Scientist: The target is YhcF, a GntR-family DNA-binding transcriptional regulator from Bacillaceae.

Target sequence: MGLTFDNNRPIYLQLMEYLYGQICRTDLKPGEKLPSVRELAVKVGVNPNTVSRTYMEMERKDIVVSKRGQGTFVTEDITVIQELRKKIADDKIGDFILMMNQIGLKNEEILQLMEQKMASRKEEEE

Starting antibody Fv: VH: QVQLQQPGAELVRPGASVKLSCKASGYTYTSDVVNWFKQRPDQGLEWIGRIKSLIGKTHYNQKFKDKAILTVDRSSSTAYMQLSSLTSEDSAVYYCTRSPQFSFTYPDPEYWGQGTSVTVSS VL: DVVMTQTPLSLPVSLGDQASISCRSSQTLTDDDGDTDLHWYLQKPGQSPKLLIYKASNRESGVPDRFSGSGSGTDFTLKISRVEAEDLGVYFCSQDYGFAITFGGGTKLEIK

Here is the predicted structure of the unmutated complex.
Amino acid sequence: MGLTFDNNRPIYLQLMEYLYGQICRTDLKPGEKLPSVRELAVKVGVNPNTVSRTYMEMERKDIVVSKRGQGTFVTEDITVIQELRKKIADDKIGDFILMMNQIGLKNEEILQLMEQKMASRKEEEE
Amino acid sequence: QVQLQQPGAELVRPGASVKLSCKASGYTYTSDVVNWFKQRPDQGLEWIGRIKSLIGKTHYNQKFKDKAILTVDRSSSTAYMQLSSLTSEDSAVYYCTRSPQFSFTYPDPEYWGQGTSVTVSS
Amino acid sequence: DVVMTQTPLSLPVSLGDQASISCRSSQTLTDDDGDTDLHWYLQKPGQSPKLLIYKASNRESGVPDRFSGSGSGTDFTLKISRVEAEDLGVYFCSQDYGFAITFGGGTKLEIK
């Protein structure tokens, strides 16, 4: 039903990250209309003003386009979506490597464990 | 270390145009938002507009819409602002700033150039 | 555009004094979650502005703890508990809540 939000970060930023995932996975396709502010507020369990701010901030980043009287739409510019996905992946992988280094894993060990973990996931999905 | 290089001074004639540059070095972001500001003595700071370097999309302060044109050259990491039809009212220091377009750090980093002093002489 | 009004325009002080600068916005800068898009900058002579306080109350890295920001909605205050020579210059509040970025008119902190 709703997202669970981290108290240490603004809710609108977390909602942006949730929507970024849907856009990067193409669950929300380029050019697709996003839910209305009120619809998304109900689905996620947040104040409509928080959703409004989320959409405004996404538009400032060129990820969505607001069309007056029609609503908010995912950008049709694939370059923007590709760059967003790359940035998210770079940040998450970088954070992961730092965390593993902090507990003493060397890069070679990290790679080996990742390969093992990815193989287990593939076997489970089959 | 991130540095934004702006020319220190430009001396121009009334009615002419000038193109100001803002070149980044040590900057690791592939896409950014570049903002431009005007500062005249005793008048504080005015926001002129911004350009997002990835697709070149611009937003202007209405006051400057017919005065300034913002562009970017991604290959040289240089943003430009062209000011046209210069008058004495355009004599000011002009600053550029850069921030990453996509950042998940809080707060987003913000970098300032040292400013270009434009003097429109009679 | 959001109008930002700073007072005072000039604030003469002796070294070691407290200083207090006010900033008022023509509309709220605080969202429903309490997040506030009000920032404070210091501009020393011959330099570009430097961020001191972001989101009303958070000190930027390297900013001494004698600087503190407070306020929400439309009324904001920057305080300096003990003014030092390096604190002299012009202070600006700014907002980026809406489309446009706007600044207050500035407050010159100077030795009386």

Where is the site?

Colleague: It is mostly helical, including target Ile11 to Tyr20, Arg53 to Lys61 and Thr79 to Lys87, plus loop residues such as Pro10 and Asp62. Numbering is sequential along each chain; antibody residues carry HC (heavy) or LC (light), and unmarked residues are the target's. Structures and effects are computed, each outcome resting on a model's assessment of the interface rather than on measurement.

Scientist: With the starting design as the reference, should LC D35R/Y97V be considered a predicted gain-of-binding variant?

Colleague: No, it loses heavily, with no reliable placement. LC Asp35 forms a salt bridge with Arg53, which arginine would probably repel. LC Tyr97, whose backbone hydrogen-bonds to Arg60, changes too, so the blame is unresolved.

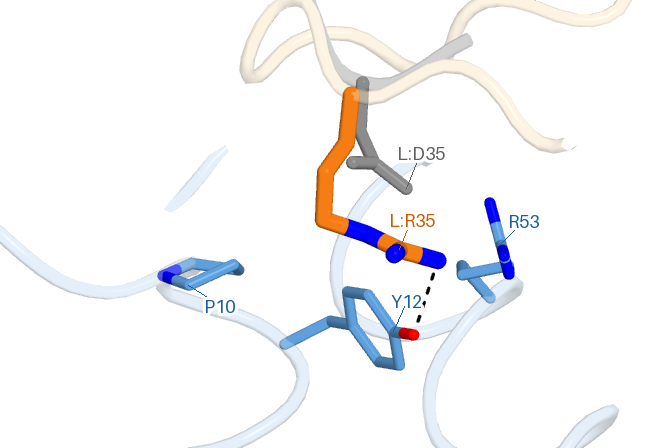
LC D35R beside Pro10, Tyr12 and Arg53, with the old side chain gray, the new orange and target residues blue. The close-ups each come from a single predicted structure, whose polar contacts are dashed; some don't hold up in repeat predictions, and the text doesn't count them.

Scientist: For HC F102K with LC D37K/D96E/Y97D, which way does modelled binding move?

Colleague: Sharply downward, and the complex becomes uncertain. HC Phe102 nestles among Ile63, Glu83, Leu84 and Lys87, while LC Asp37 pairs with Arg53. Lysine plausibly suits neither, though both LC substitutions facing Arg60 could also matter.

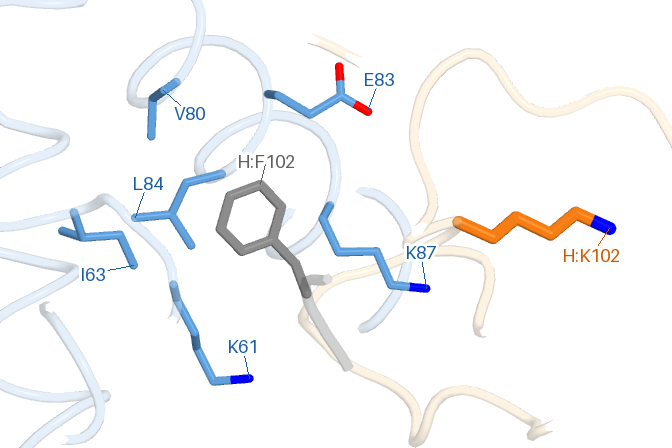
HC F102K overlaid on the reference pose, near Ile63, Leu84 and Lys87.

Scientist: Is HC F102Y with LC Y97F expected to gain affinity?

Colleague: No, predicted affinity falls steeply, without a dependable structure. Adding a hydroxyl near Ile63 and Leu84 could be costly, but LC Tyr97 loses its hydroxyl simultaneously.

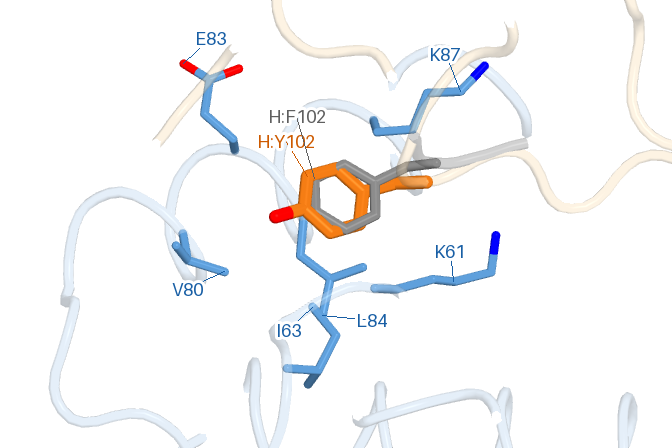
HC F102Y near Ile63, Val80 and Leu84.

Scientist: Should HC Y29L/F102N count as a predicted gain in binding?

Colleague: No, it loses badly and cannot be placed with confidence. HC Tyr29 only grazes Lys87, so I suspect the small, polar asparagine replacing the well-embedded HC Phe102.

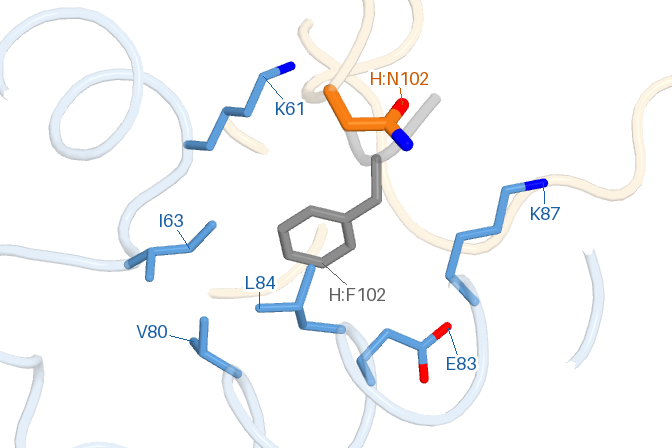
HC F102N overlaid on the reference pose, near Ile63, Glu83 and Leu84.

Scientist: For HC K52S/F104L, what is the direction of any computed change?

Colleague: Upward, and this becomes the reference. HC Leu104 keeps Glu17 and Tyr20, trading phenylalanine's contacts with Lys87 and Ile88 for Met16; a branched side chain may fit this helix better. HC Ser52 surrenders lysine's bonds to Asp62 and the Arg60 backbone, and HC Lys57 also loses its Asp62 salt bridge, so the gain comes despite lost polar contacts.

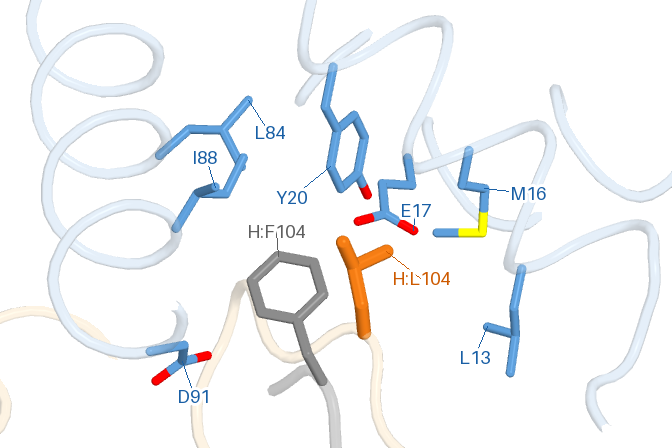
HC F104L beside Met16, Glu17 and Tyr20.

Scientist: Is HC S31A/Y106P/D108E with LC Y97F a predicted gain-of-affinity combination?

Colleague: Yes, it improves and becomes the reference. LC Phe97 rests against Arg53 and bonds through its backbone to Arg60, both only brushed by tyrosine in the previous reference. HC Pro106 settles against Leu13, HC Ala31 grazes Glu83, and HC Lys57 regains Asp62, while HC Glu108 loses aspartate's bridge to Lys61. Closer nonpolar contact may explain the gain, but no substitution is isolated.

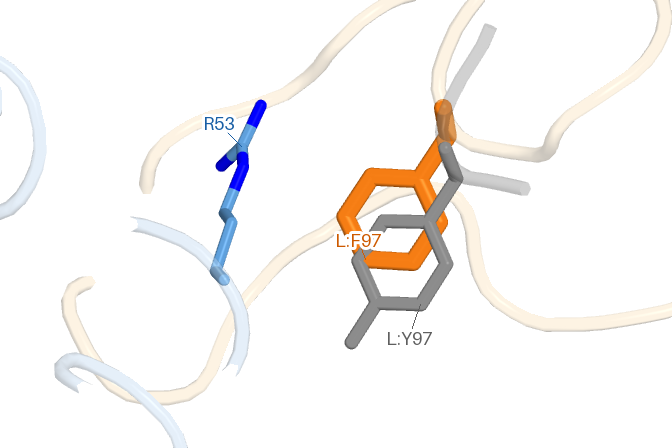
LC Y97F beside Arg53.

Scientist: Should LC D35E/F99Y be considered a gain in modelled binding?

Colleague: No, it is roughly neutral, so the reference stays. LC Glu35 keeps Pro10 and reaches Tyr12 but drops the Arg53 salt bridge, possibly an even trade. LC Tyr99, like phenylalanine, just skims Arg60.

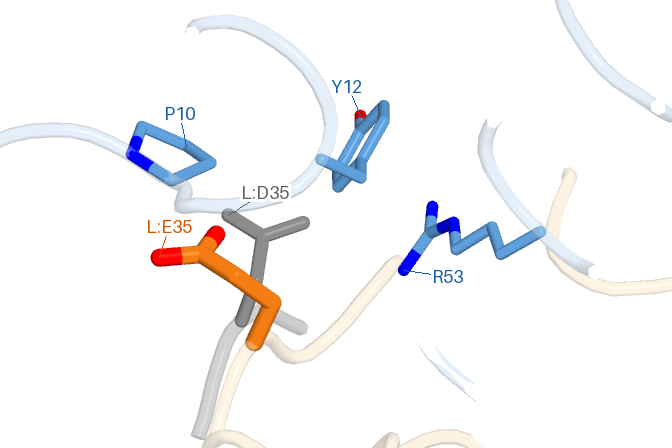
LC D35E near Pro10, Tyr12 and Arg53.

Scientist: For HC A31W/K57R/S103N/L104R, where does predicted binding go?

Colleague: Far downward, with no trustworthy arrangement. Arginine brings charge where HC Leu104 meets Met16 and Tyr20, and tryptophan adds bulk near Glu83. Either could hurt, as could altering HC Lys57's pairing with Asp62.

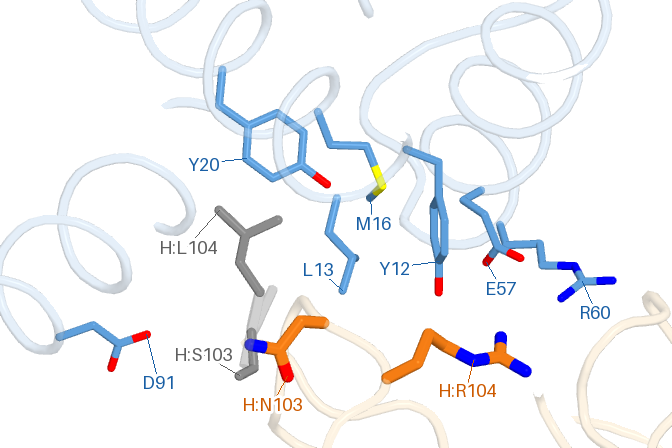
HC L104R/S103N overlaid on the reference pose, near Leu13, Met16 and Tyr20.

Scientist: Does LC G98D/F99Y raise computed affinity?

Colleague: No, it is essentially unchanged and is not kept. LC Asp98 loses glycine's backbone hydrogen bond to Arg60 without forming a salt bridge, and LC Tyr99 stays marginal. That bond appears dispensable.

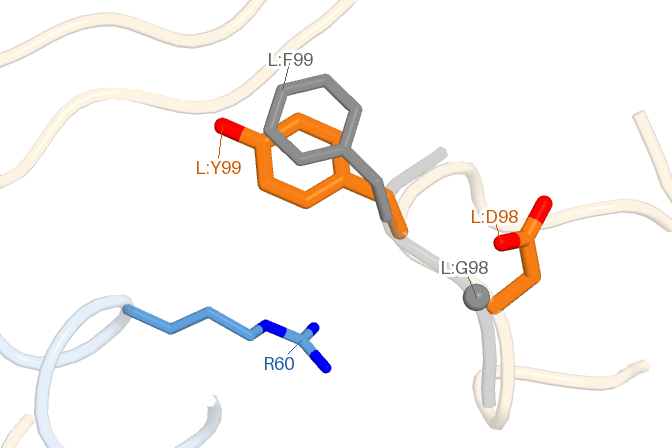
LC G98D/F99Y beside Arg60.

Scientist: Should HC S103R with LC D35Y be considered a predicted gain-of-binding variant?

Colleague: No, it loses a great deal. LC Tyr35 bonds to the Asn7 and Arg9 backbones but abandons Arg53. HC Arg103 takes a backbone bond to Lys61 as HC Gln101 loses one, and the HC Lys57–Asp62 bridge breaks. Since LC Glu35 also lost Arg53 without harm, the wider rearrangement may be responsible.

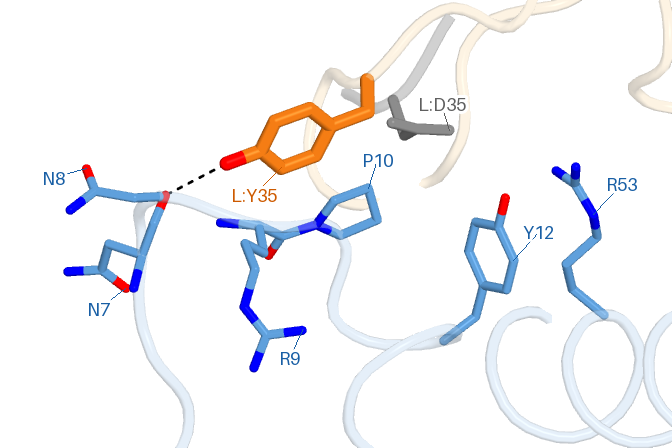
LC D35Y near Asn7, Arg9, Pro10 and Arg53.

Scientist: For HC A31S/D32S/P100D with LC F97Y, which direction is predicted?

Colleague: Downward, plainly. HC Asp100 gains a salt bridge with Lys87, and neither serine holds the target. However, LC Tyr97 loses the Arg60 backbone bond, HC Gln101 its bond to Asp62, and HC Pro106 its contact with Leu13. These losses apparently outweigh the gains.

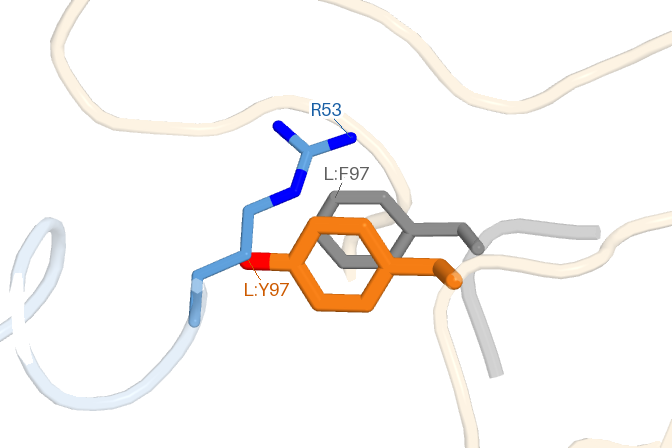
LC F97Y beside Arg53.

Scientist: Is LC T30L/F97Y expected to increase affinity?

Colleague: No, the model shows a large reduction. LC position 30 makes no stable contact either way. LC Tyr97 retreats from Arg53 and Arg60, and LC Asp35 releases Pro10 and Arg53. The added hydroxyl may unsettle this region, though an indirect effect of leucine is possible.

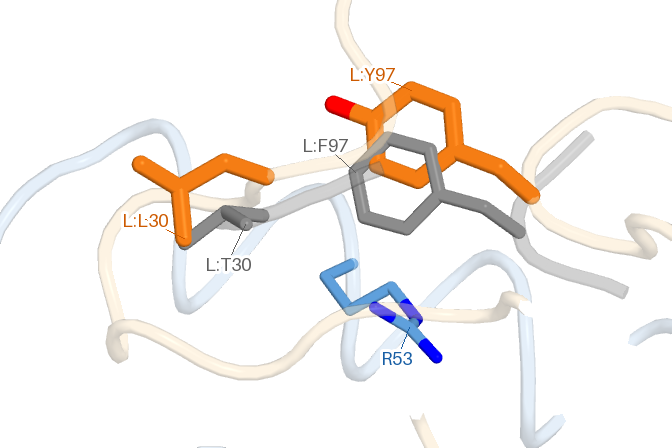
LC F97Y/T30L with Arg53.

Scientist: Should HC A31S/E108D with LC T30D/F97Y count as a computed gain?

Colleague: No, it loses substantially. HC Ser31 and LC Asp30 hold nothing, and HC Asp108 merely grazes Lys61. LC Tyr97 again loosens from Arg53 and Arg60, while HC Leu104 loses Met16. The recurring losses implicate that tyrosine, although it never changes alone.

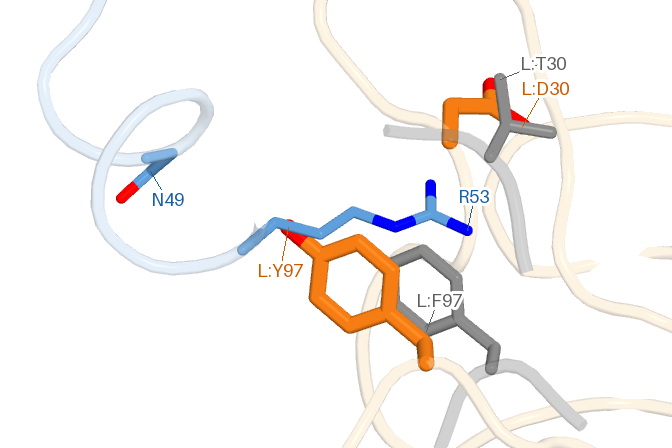
LC F97Y/T30D near Asn49 and Arg53.

Scientist: For HC L54E with LC F97A, how does modelled binding shift?

Colleague: Strongly downward, with no credible complex. HC Leu54 lies against Thr79, Val80 and Glu83, where glutamate would probably meet repulsion, and alanine removes the LC Phe97 ring from Arg53. Either could account for it.

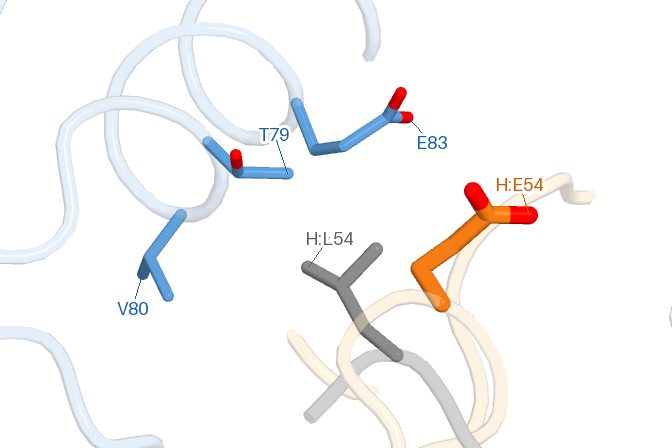
HC L54E near Thr79, Val80 and Glu83.

Scientist: Is LC D37E/A100P a predicted gain-of-affinity pair?

Colleague: Yes, it improves and becomes the reference. LC Glu37 retains the Arg53 salt bridge, lies against that side chain and hydrogen-bonds to Tyr12; aspartate's unfavorable closeness to Glu57 disappears. The extra reach plausibly helps, though LC Pro100, which makes no lasting contact, might contribute through loop shape.

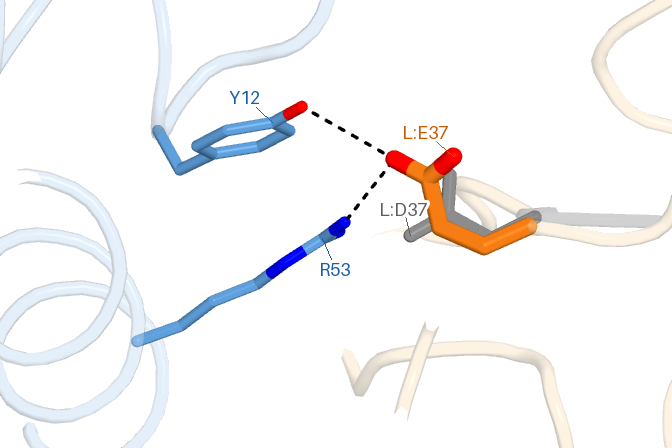
LC D37E beside Tyr12 and Arg53.

Scientist: Should HC A31G/L104Y be considered a gain in predicted binding?

Colleague: No, it loses markedly. HC Tyr104 keeps Glu17 and Tyr20 but misses Met16, as the original phenylalanine did, suggesting that rings fit less well here. HC Gly31 also loses alanine's light touch on Glu83, and HC Tyr29 leaves Lys87.

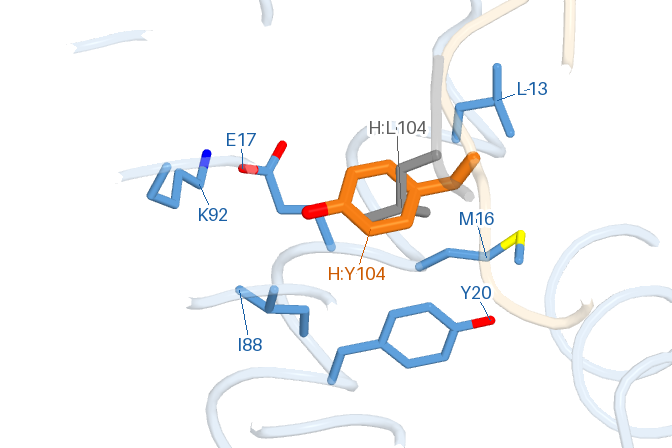
HC L104Y near Met16, Glu17 and Tyr20.

Scientist: Which design is best overall?

Colleague: The one carrying HC S31A/K52S/F104L/Y106P/D108E and LC D37E/Y97F/A100P. Its interface is confidently modelled and predicted to be far better than the starting one.

Final sequences: VH: QVQLQQPGAELVRPGASVKLSCKASGYTYTADVVNWFKQRPDQGLEWIGRISSLIGKTHYNQKFKDKAILTVDRSSSTAYMQLSSLTSEDSAVYYCTRSPQFSLTPPEPEYWGQGTSVTVSS VL: DVVMTQTPLSLPVSLGDQASISCRSSQTLTDDDGDTELHWYLQKPGQSPKLLIYKASNRESGVPDRFSGSGSGTDFTLKISRVEAEDLGVYFCSQDFGFPITFGGGTKLEIK

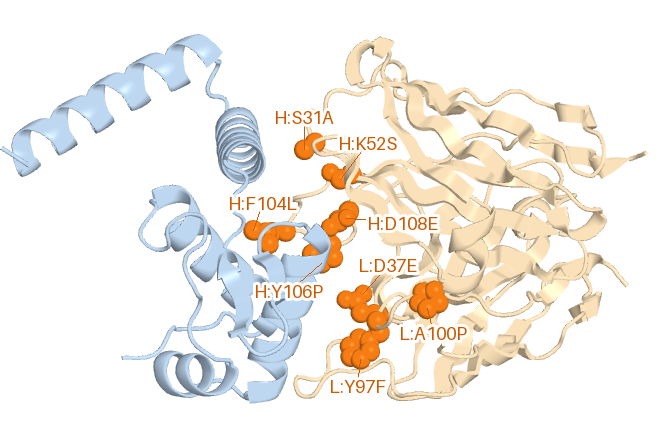
The final complex, with the target pale blue, the binder pale orange and side chains that differ from the start as orange spheres.

Scientist: What does this target want from a binder?

Colleague: The predictions favor nonpolar side chains along the helices: HC Phe102 against Ile63 and Leu84, HC Leu54 against Val80, HC Leu104 against Met16 and Tyr20, and HC Pro106 against Leu13. Around Arg53 they favor acids, LC Asp31, Asp35 and the longer Glu37, together with the LC Phe97 ring. HC Lys57, Gln101 and Glu108 supply polar partners for Asp62 and Lys61 in the final model, and the LC Asp96 and Phe97 backbones hold Arg60. LC positions 98 and 99 seem more tolerant.

Although these lessons come from combined substitutions, the predictions argue against positive charges facing Arg53, charges in the nonpolar patches, replacing HC Phe102, and tyrosine at LC 97 or HC 104.